User: What is the target, and where does the binder sit on it?

Expert: It is a GSKIP domain-containing protein from Polyphaga, possibly one domain of a larger chain. The site is mostly helical, with exposed phenylalanines and leucines bordered by polar residues and loops.

User: Here is the target: MTEEVLDAENWKLEATAVINDVKDHVKTLTISEKLKSDNTHIYLNLITIEENCYCIQLSGRGFRVVGYNFDEIDQATDEYFETPYSLLNKLSPKFKDSFANDLFNRLNNLS

And here is the starting minibinder, 78 residues long: DNDDLIEFIKKLLHVVKPAIKRLKENGGDPELLKILEGIYKKLEKMIKRGDDDDEDWDEIFDETFAVLYRLLPKLRKQ

In silico complex, binder last:
Amino acid sequence: MTEEVLDAENWKLEATAVINDVKDHVKTLTISEKLKSDNTHIYLNLITIEENCYCIQLSGRGFRVVGYNFDEIDQATDEYFETPYSLLNKLSPKFKDSFANDLFNRLNNLS
Amino acid sequence: DNDDLIEFIKKLLHVVKPAIKRLKENGGDPELLKILEGIYKKLEKMIKRGDDDDEDWDEIFDETFAVLYRLLPKLRKQ
């Protein structure tokens, strides 16, 4: 097993953790089956609550929009986000409200 | 929008501070208490930086949401 295969599996684990962290606050977030990961990056397909579509690259530099439909990399942007929350806060106004309300409710219910 | 982020951080502080008080008074999870106290201090620092006209607001956005990474797993266990 090569180091590149191990790094690709590590990117899959990272992407799965991201998906689990935000899944209740987006319509769809899945690992791209068509765009394969490697040792440097992985691709995610996003539909926001607003129903806007994005293809997202996750790499050592962070999160970046690379397309505006599933599995597309033809319109890569120059902006990188260090966290999925920063990315989604910029792309999805309803994510901000959904996530903030959930967080505030959980904090208010602590005992 | 920078004003929206500052308002969000202020609202978060207003929720976190009473949560810390309740955990102290009720003998709550000491690991969660330590994390919330650290987050409160960092959020106060971010608000102080955010009042400066020449601050990098993209960096402040990223730091704010990095703080939420530390908090979210602990809240899921509650």

How do they fit together?

Expert: The binder uses mainly its first and third helices. Helix 1 lies along the target's A100, F104 and L107, while helix 3 runs past its Y85, S86 and N89. Every structure here is a model, and the effects on binding are computed from those models, not measured.

User: What does R22Q do in the binder?

Expert: It is expected to reduce affinity. R22, in helix 1, hydrogen bonds to the backbone of the target's L107, N108 and L110, where a helix ends. The mutant has no reliably modelled pose. Arginine suits the exposed carbonyls at a helix end, and the shorter, uncharged glutamine probably cannot replace it.

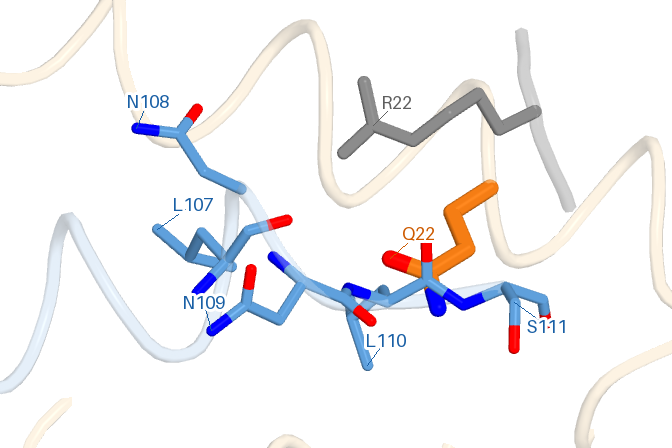
R22Q on the earlier design's pose near target residues L107 to S111, with the old side chain gray, the new one orange and the target's residues blue. These views use one predicted model apiece and draw its polar contacts as dashes; a bond that most other predictions lack is treated as absent in the text.

User: What about V15D, A19I, R22H and F61Q together?

Expert: Predicted binding is weaker, with no dependable pose. In helix 1, V15 rests against the target's F104, L107 and N108, and A19 grazes L107 and L110. In helix 3, F61 just reaches the target's S86. A charge beside hydrophobic residues and the loss of R22's hydrogen bonds are both plausible causes, but this mutant cannot separate the four mutations.

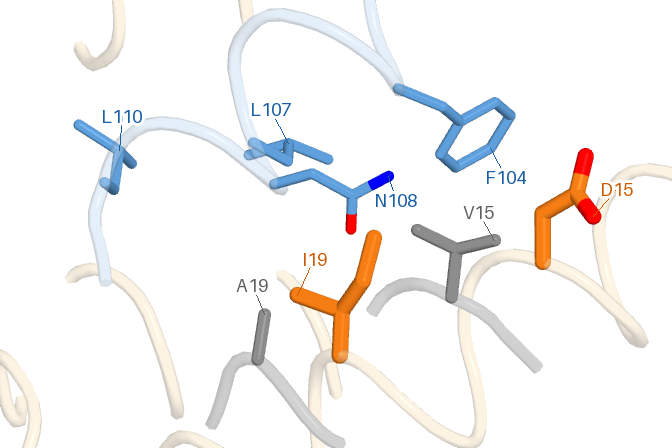
V15D and A19I beside the target's F104, L107, N108 and L110.

User: And V16I?

Expert: This mutant is predicted to bind more tightly and becomes the running best. V16, in helix 1, only brushes the target's L107, whereas isoleucine settles against it. The extra carbon seems to close a small gap while keeping the contact hydrophobic.

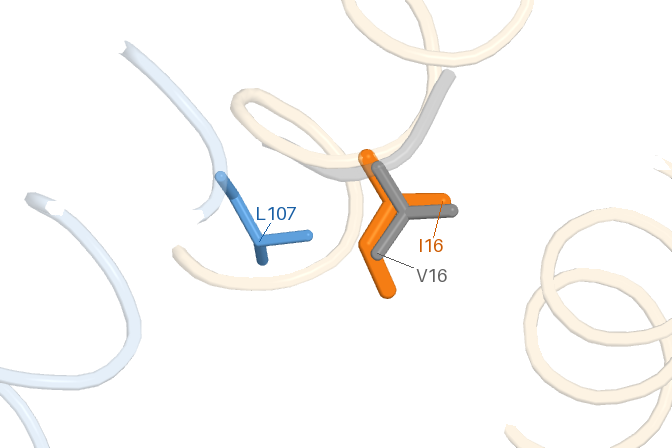
V16I next to the target's L107.

User: How does F65Y fare?

Expert: It is predicted to be neutral, so it is not kept. F65, in helix 3, contacts the target's Y85, N89 and F99. Tyrosine retains these and adds a hydrogen bond to N89. Elsewhere, the binder's K11 gains contact with the target's F104 and its L68 loses F99, so gains and losses may cancel.

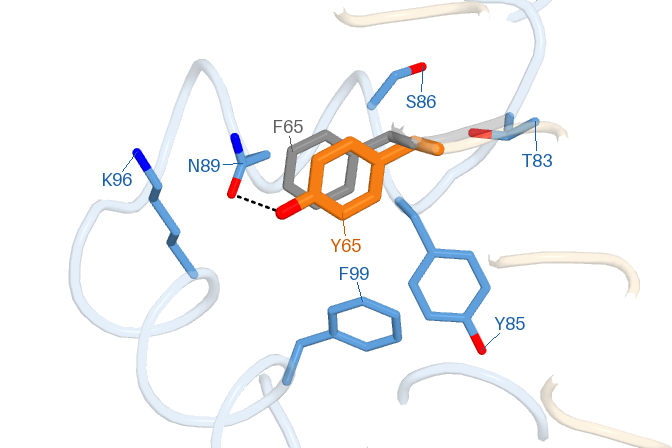
F65Y among the target's T83, Y85, S86, N89, K96 and F99.

User: What happens with K11Q?

Expert: Predicted binding is about the same, and lysine stays. K11, in helix 1, skims the target's F104, and glutamine makes fuller contact without a clear benefit. Both have a flexible stem and a polar tip, which suggests that the charge itself matters little here.

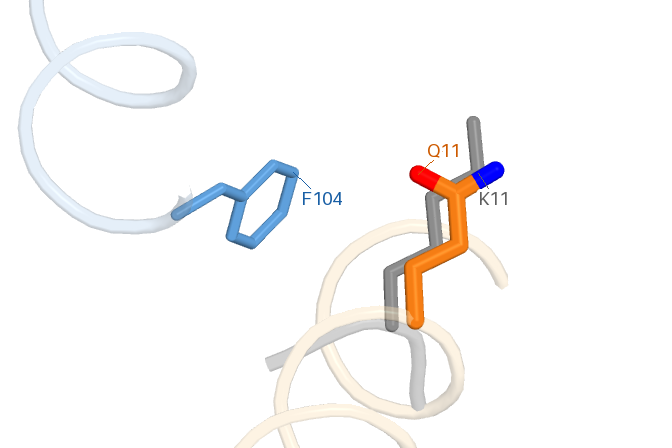
K11Q beside the target's F104.

User: And R22E?

Expert: Predicted binding is much weaker. The arginine's hydrogen bonds to the backbone of the target's L107, N108 and L110 give way to a complex that cannot be modelled with confidence. Glutamate cannot donate such bonds, and its negative charge would be unwelcome near carbonyl oxygens. That may be why it fares worse than glutamine.

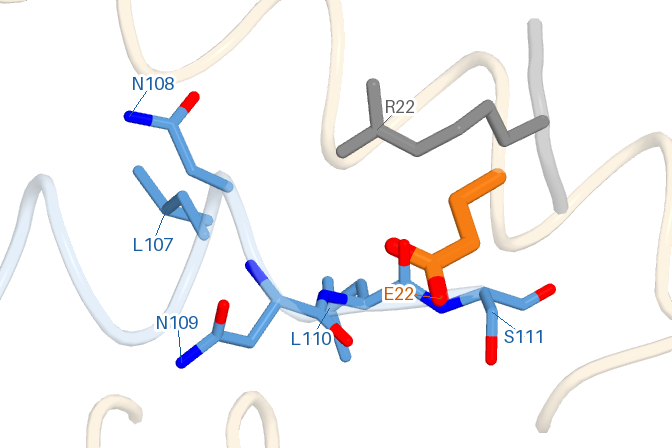
R22E laid onto the earlier design's pose, near the target's L107 to S111.

User: What do F8M, Y69K, L72M and R76K do as a set?

Expert: They are expected to enhance affinity, and all four enter the running best. In helix 1, M8 keeps the phenylalanine's contacts with the target's K96 and A100 but lets go of F104. In helix 3, Y69 lies against the target's T83, P84 and Y85, while its replacement, K69, keeps Y85 and forms a salt bridge with D21. That bridge previously belongs to R76, whose successor, K76, only grazes the target's R106.

L72 touches the target's Y85 and F99. M72 instead spans F99, D102, L103 and R106, with a backbone hydrogen bond to R106. Elsewhere, the binder's F61 gains the target's Y85 and S86, and its R22 loses the bond to N108, among other shifts. The flexible methionine and relocated salt bridge may both help, but no single mutation can be credited.

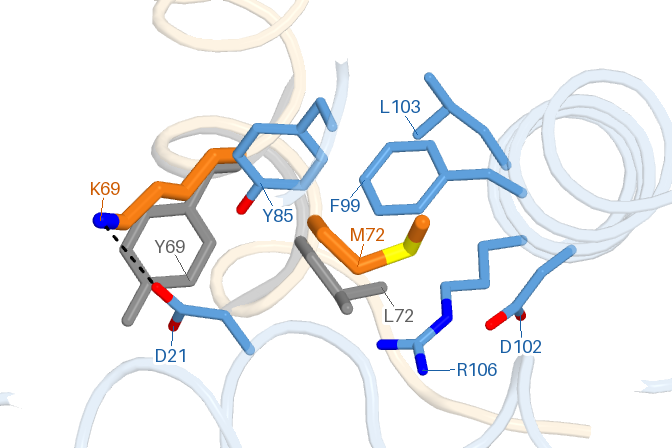
L72M and Y69K, with the old binder laid onto the new pose, near the target's D21, Y85, F99, D102, L103 and R106.

User: What does F65Y do in this background?

Expert: Here it scores below the running best. Both rings contact the target's Y85 and F99, but tyrosine now makes no hydrogen bond to N89. A hydroxyl may be tolerable when it finds a partner and costly when it does not, which would fit both results.

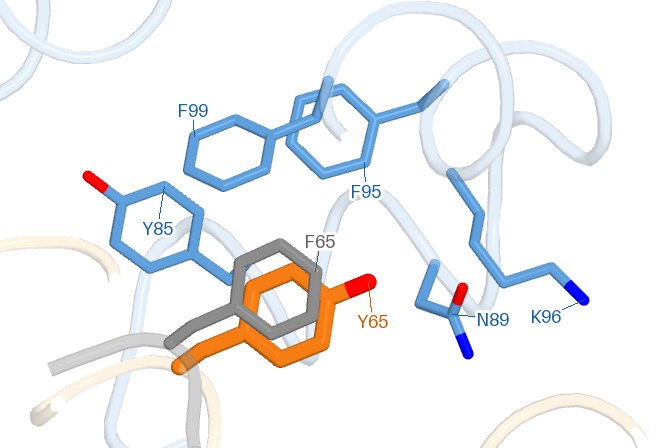
F65Y with the target's Y85, N89, F95, K96 and F99.

User: How about L12W?

Expert: It is predicted to be strongly deleterious. L12, in helix 1, nestles against the target's L103 and F104, and with tryptophan no convincing pose emerges. The large, rigid ring is probably too bulky for a space that leucine already fills.

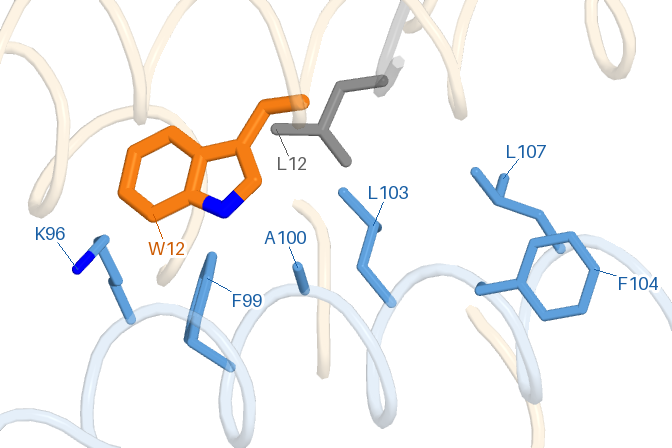
L12W among the target's K96, F99, A100, L103, F104 and L107.

User: And F65E?

Expert: This mutant is predicted to bind far more weakly. The binder gives up the ring that meets the target's Y85 and F99, and its placement becomes uncertain. Glutamate likely fails to cover those aromatic residues, and burying its charge would carry a cost of its own.

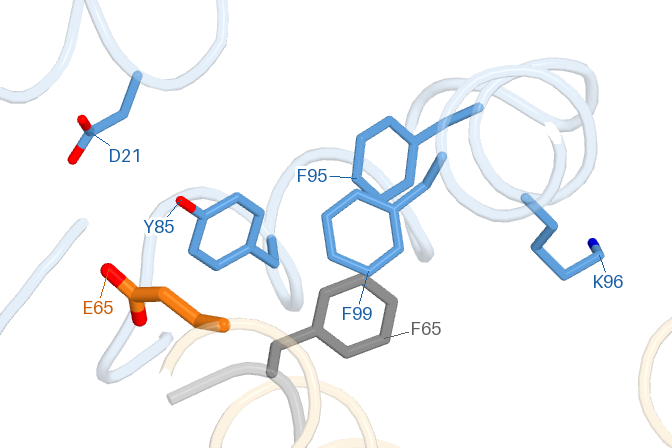
F65E near the target's D21, Y85, F95, K96 and F99.

User: What comes of combining A19M, F65W, L71Q and K77E?

Expert: The combination scores far below the running best and has no trustworthy pose. Beforehand, A19 lightly touches the target's L107 and L110, and F65 meets Y85 and F99. Further along helix 3, L71 contacts the target's L103, while K77 forms a salt bridge with D24 and leans on R106. Crowding, lost hydrophobic contact or the charge reversal could each contribute, so the blame cannot be assigned.

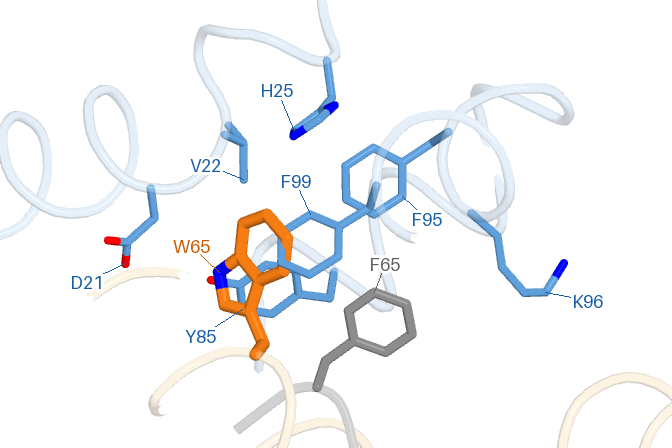
F65W laid onto the earlier design's pose, with the target's D21, V22, H25, Y85, F95, K96 and F99.

User: What about D58M?

Expert: It is predicted to be beneficial and is carried forward. In the running best, D58 in helix 3 has no consistent partner on the target. Methionine reaches the target's S86, and the binder's D62 gains a hydrogen bond to that same serine. A longer, uncharged side chain may help this edge of the interface settle.

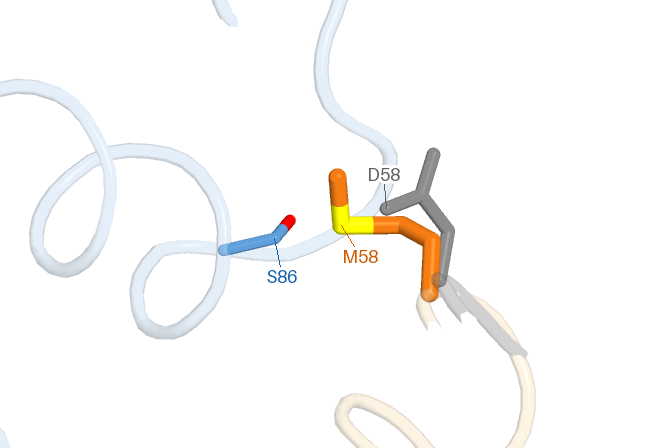
D58M beside the target's S86.

User: And L23Y?

Expert: Predicted affinity is essentially unchanged, so leucine remains. L23, in helix 1, makes only glancing contact with the target's L110 and S111, and tyrosine lies against both. The binder's V15 and A19 also gain contact with the target's F104 and L107, respectively. However, its R22 loses the hydrogen bond to L110, and its L32 loses touch with that residue. The larger ring appears to trade one set of contacts for another.

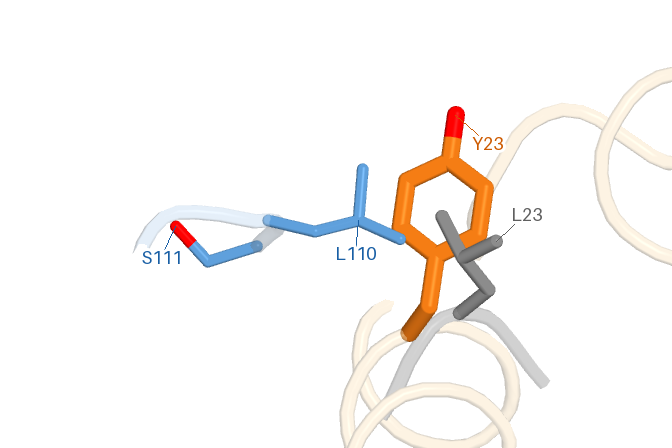
L23Y next to the target's L110 and S111.

User: What does P73D do?

Expert: Predicted binding is stronger, and the mutation joins the running best. P73, in helix 3, has no stable target contact, and aspartate brings a negative charge near the target's D21, so its own contacts do not explain the gain. Removing a proline may let the helix sit differently. In keeping with that, the binder's V15, K69 and L71 gain contact with the target's F104, D21 and L107, respectively, while its M72 and L75 lose backbone hydrogen bonds to R106.

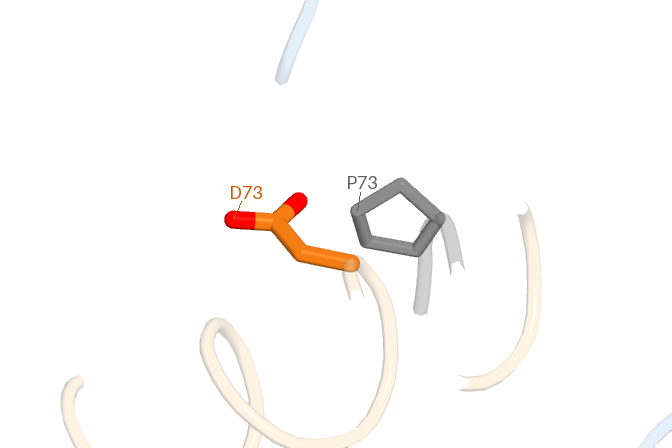
P73D, with no target residue close enough to be drawn.

User: How does L68V fare?

Expert: It is expected to reduce affinity greatly. L68, in helix 3, contacts the target's F99 and L103, and valine still touches both. The binder's M72 gains the target's R106 and its Q78 loses L110, but these shifts hardly account for so large a drop. Valine is shorter and less suited to helices, so it may fill the space less snugly or unsettle helix 3.

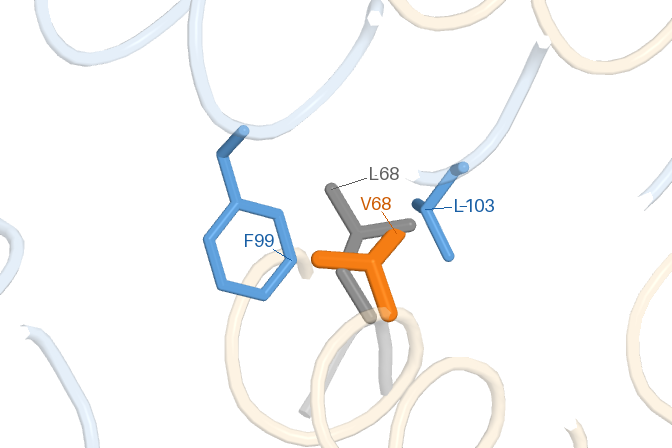
L68V against the target's F99 and L103.

User: And K11I?

Expert: The mutant is predicted to bind more weakly. K11 lies against the target's F104 in the running best, whereas I11 meets K96 in a shifted pose. The binder's D4, E7 and M8 find new contacts, but M8 loses the target's A100, and the binder's L12 loses both L103 and F104. Since glutamine is tolerated in an earlier background, this position may prefer a flexible, polar-tipped side chain to a branched hydrophobic one.

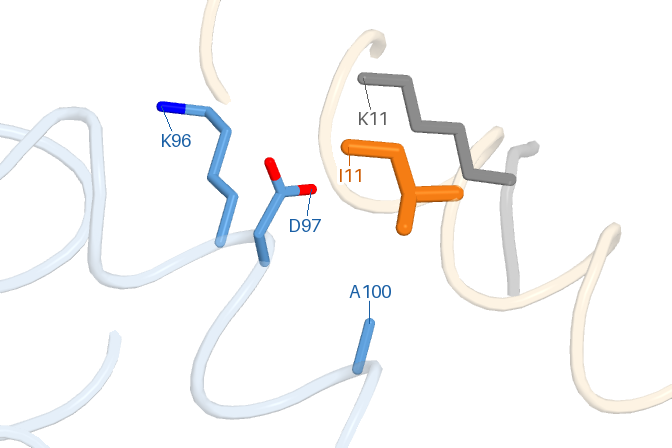
K11I, with the old binder laid onto the new pose, near the target's K96, D97 and A100.

User: Which design comes out best overall?

Expert: The one carrying F8M, V16I, D58M, Y69K, L72M, P73D and R76K. It is predicted to bind far more tightly than the start, and its interface is modelled with confidence.

Its sequence is: DNDDLIEMIKKLLHVIKPAIKRLKENGGDPELLKILEGIYKKLEKMIKRGDDDDEDWMEIFDETFAVLKRLMDKLKKQ

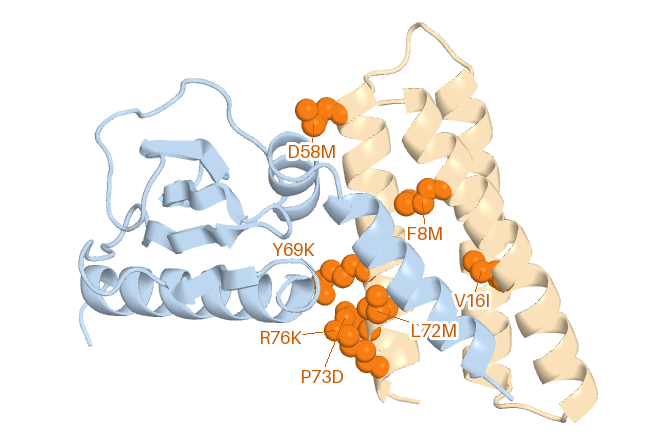
The whole final complex, with the target pale blue, the binder pale orange and the side chains that differ from the start as orange spheres.

User: So what does this target want from a binder?

Expert: The predictions favor close hydrophobic coverage of the target's F99, L103, F104 and L107. The binder supplies it with L12, V15 and I16 in helix 1, and L68, L71, M72 and L75 in helix 3. Phenylalanine at binder position 65 suits the aromatic patch of the target's Y85, F95 and F99.

Around that core, they favor arginine at binder position 22 for the target's backbone at L107, and methionine over aspartate at 58, which ends up against the target's F81. Aspartate is preferred to proline at 73, perhaps for the helix's sake. The binder's K69 pairs with the target's D21, though its benefit is not isolated.

In the binder, the predictions argue against replacing R22 with glutamine or glutamate, enlarging L12 to tryptophan, shortening L68 to valine, putting an acid or an unpartnered hydroxyl at 65, and placing isoleucine at 11. Added contact alone, as with K11Q or L23Y, need not improve predicted affinity.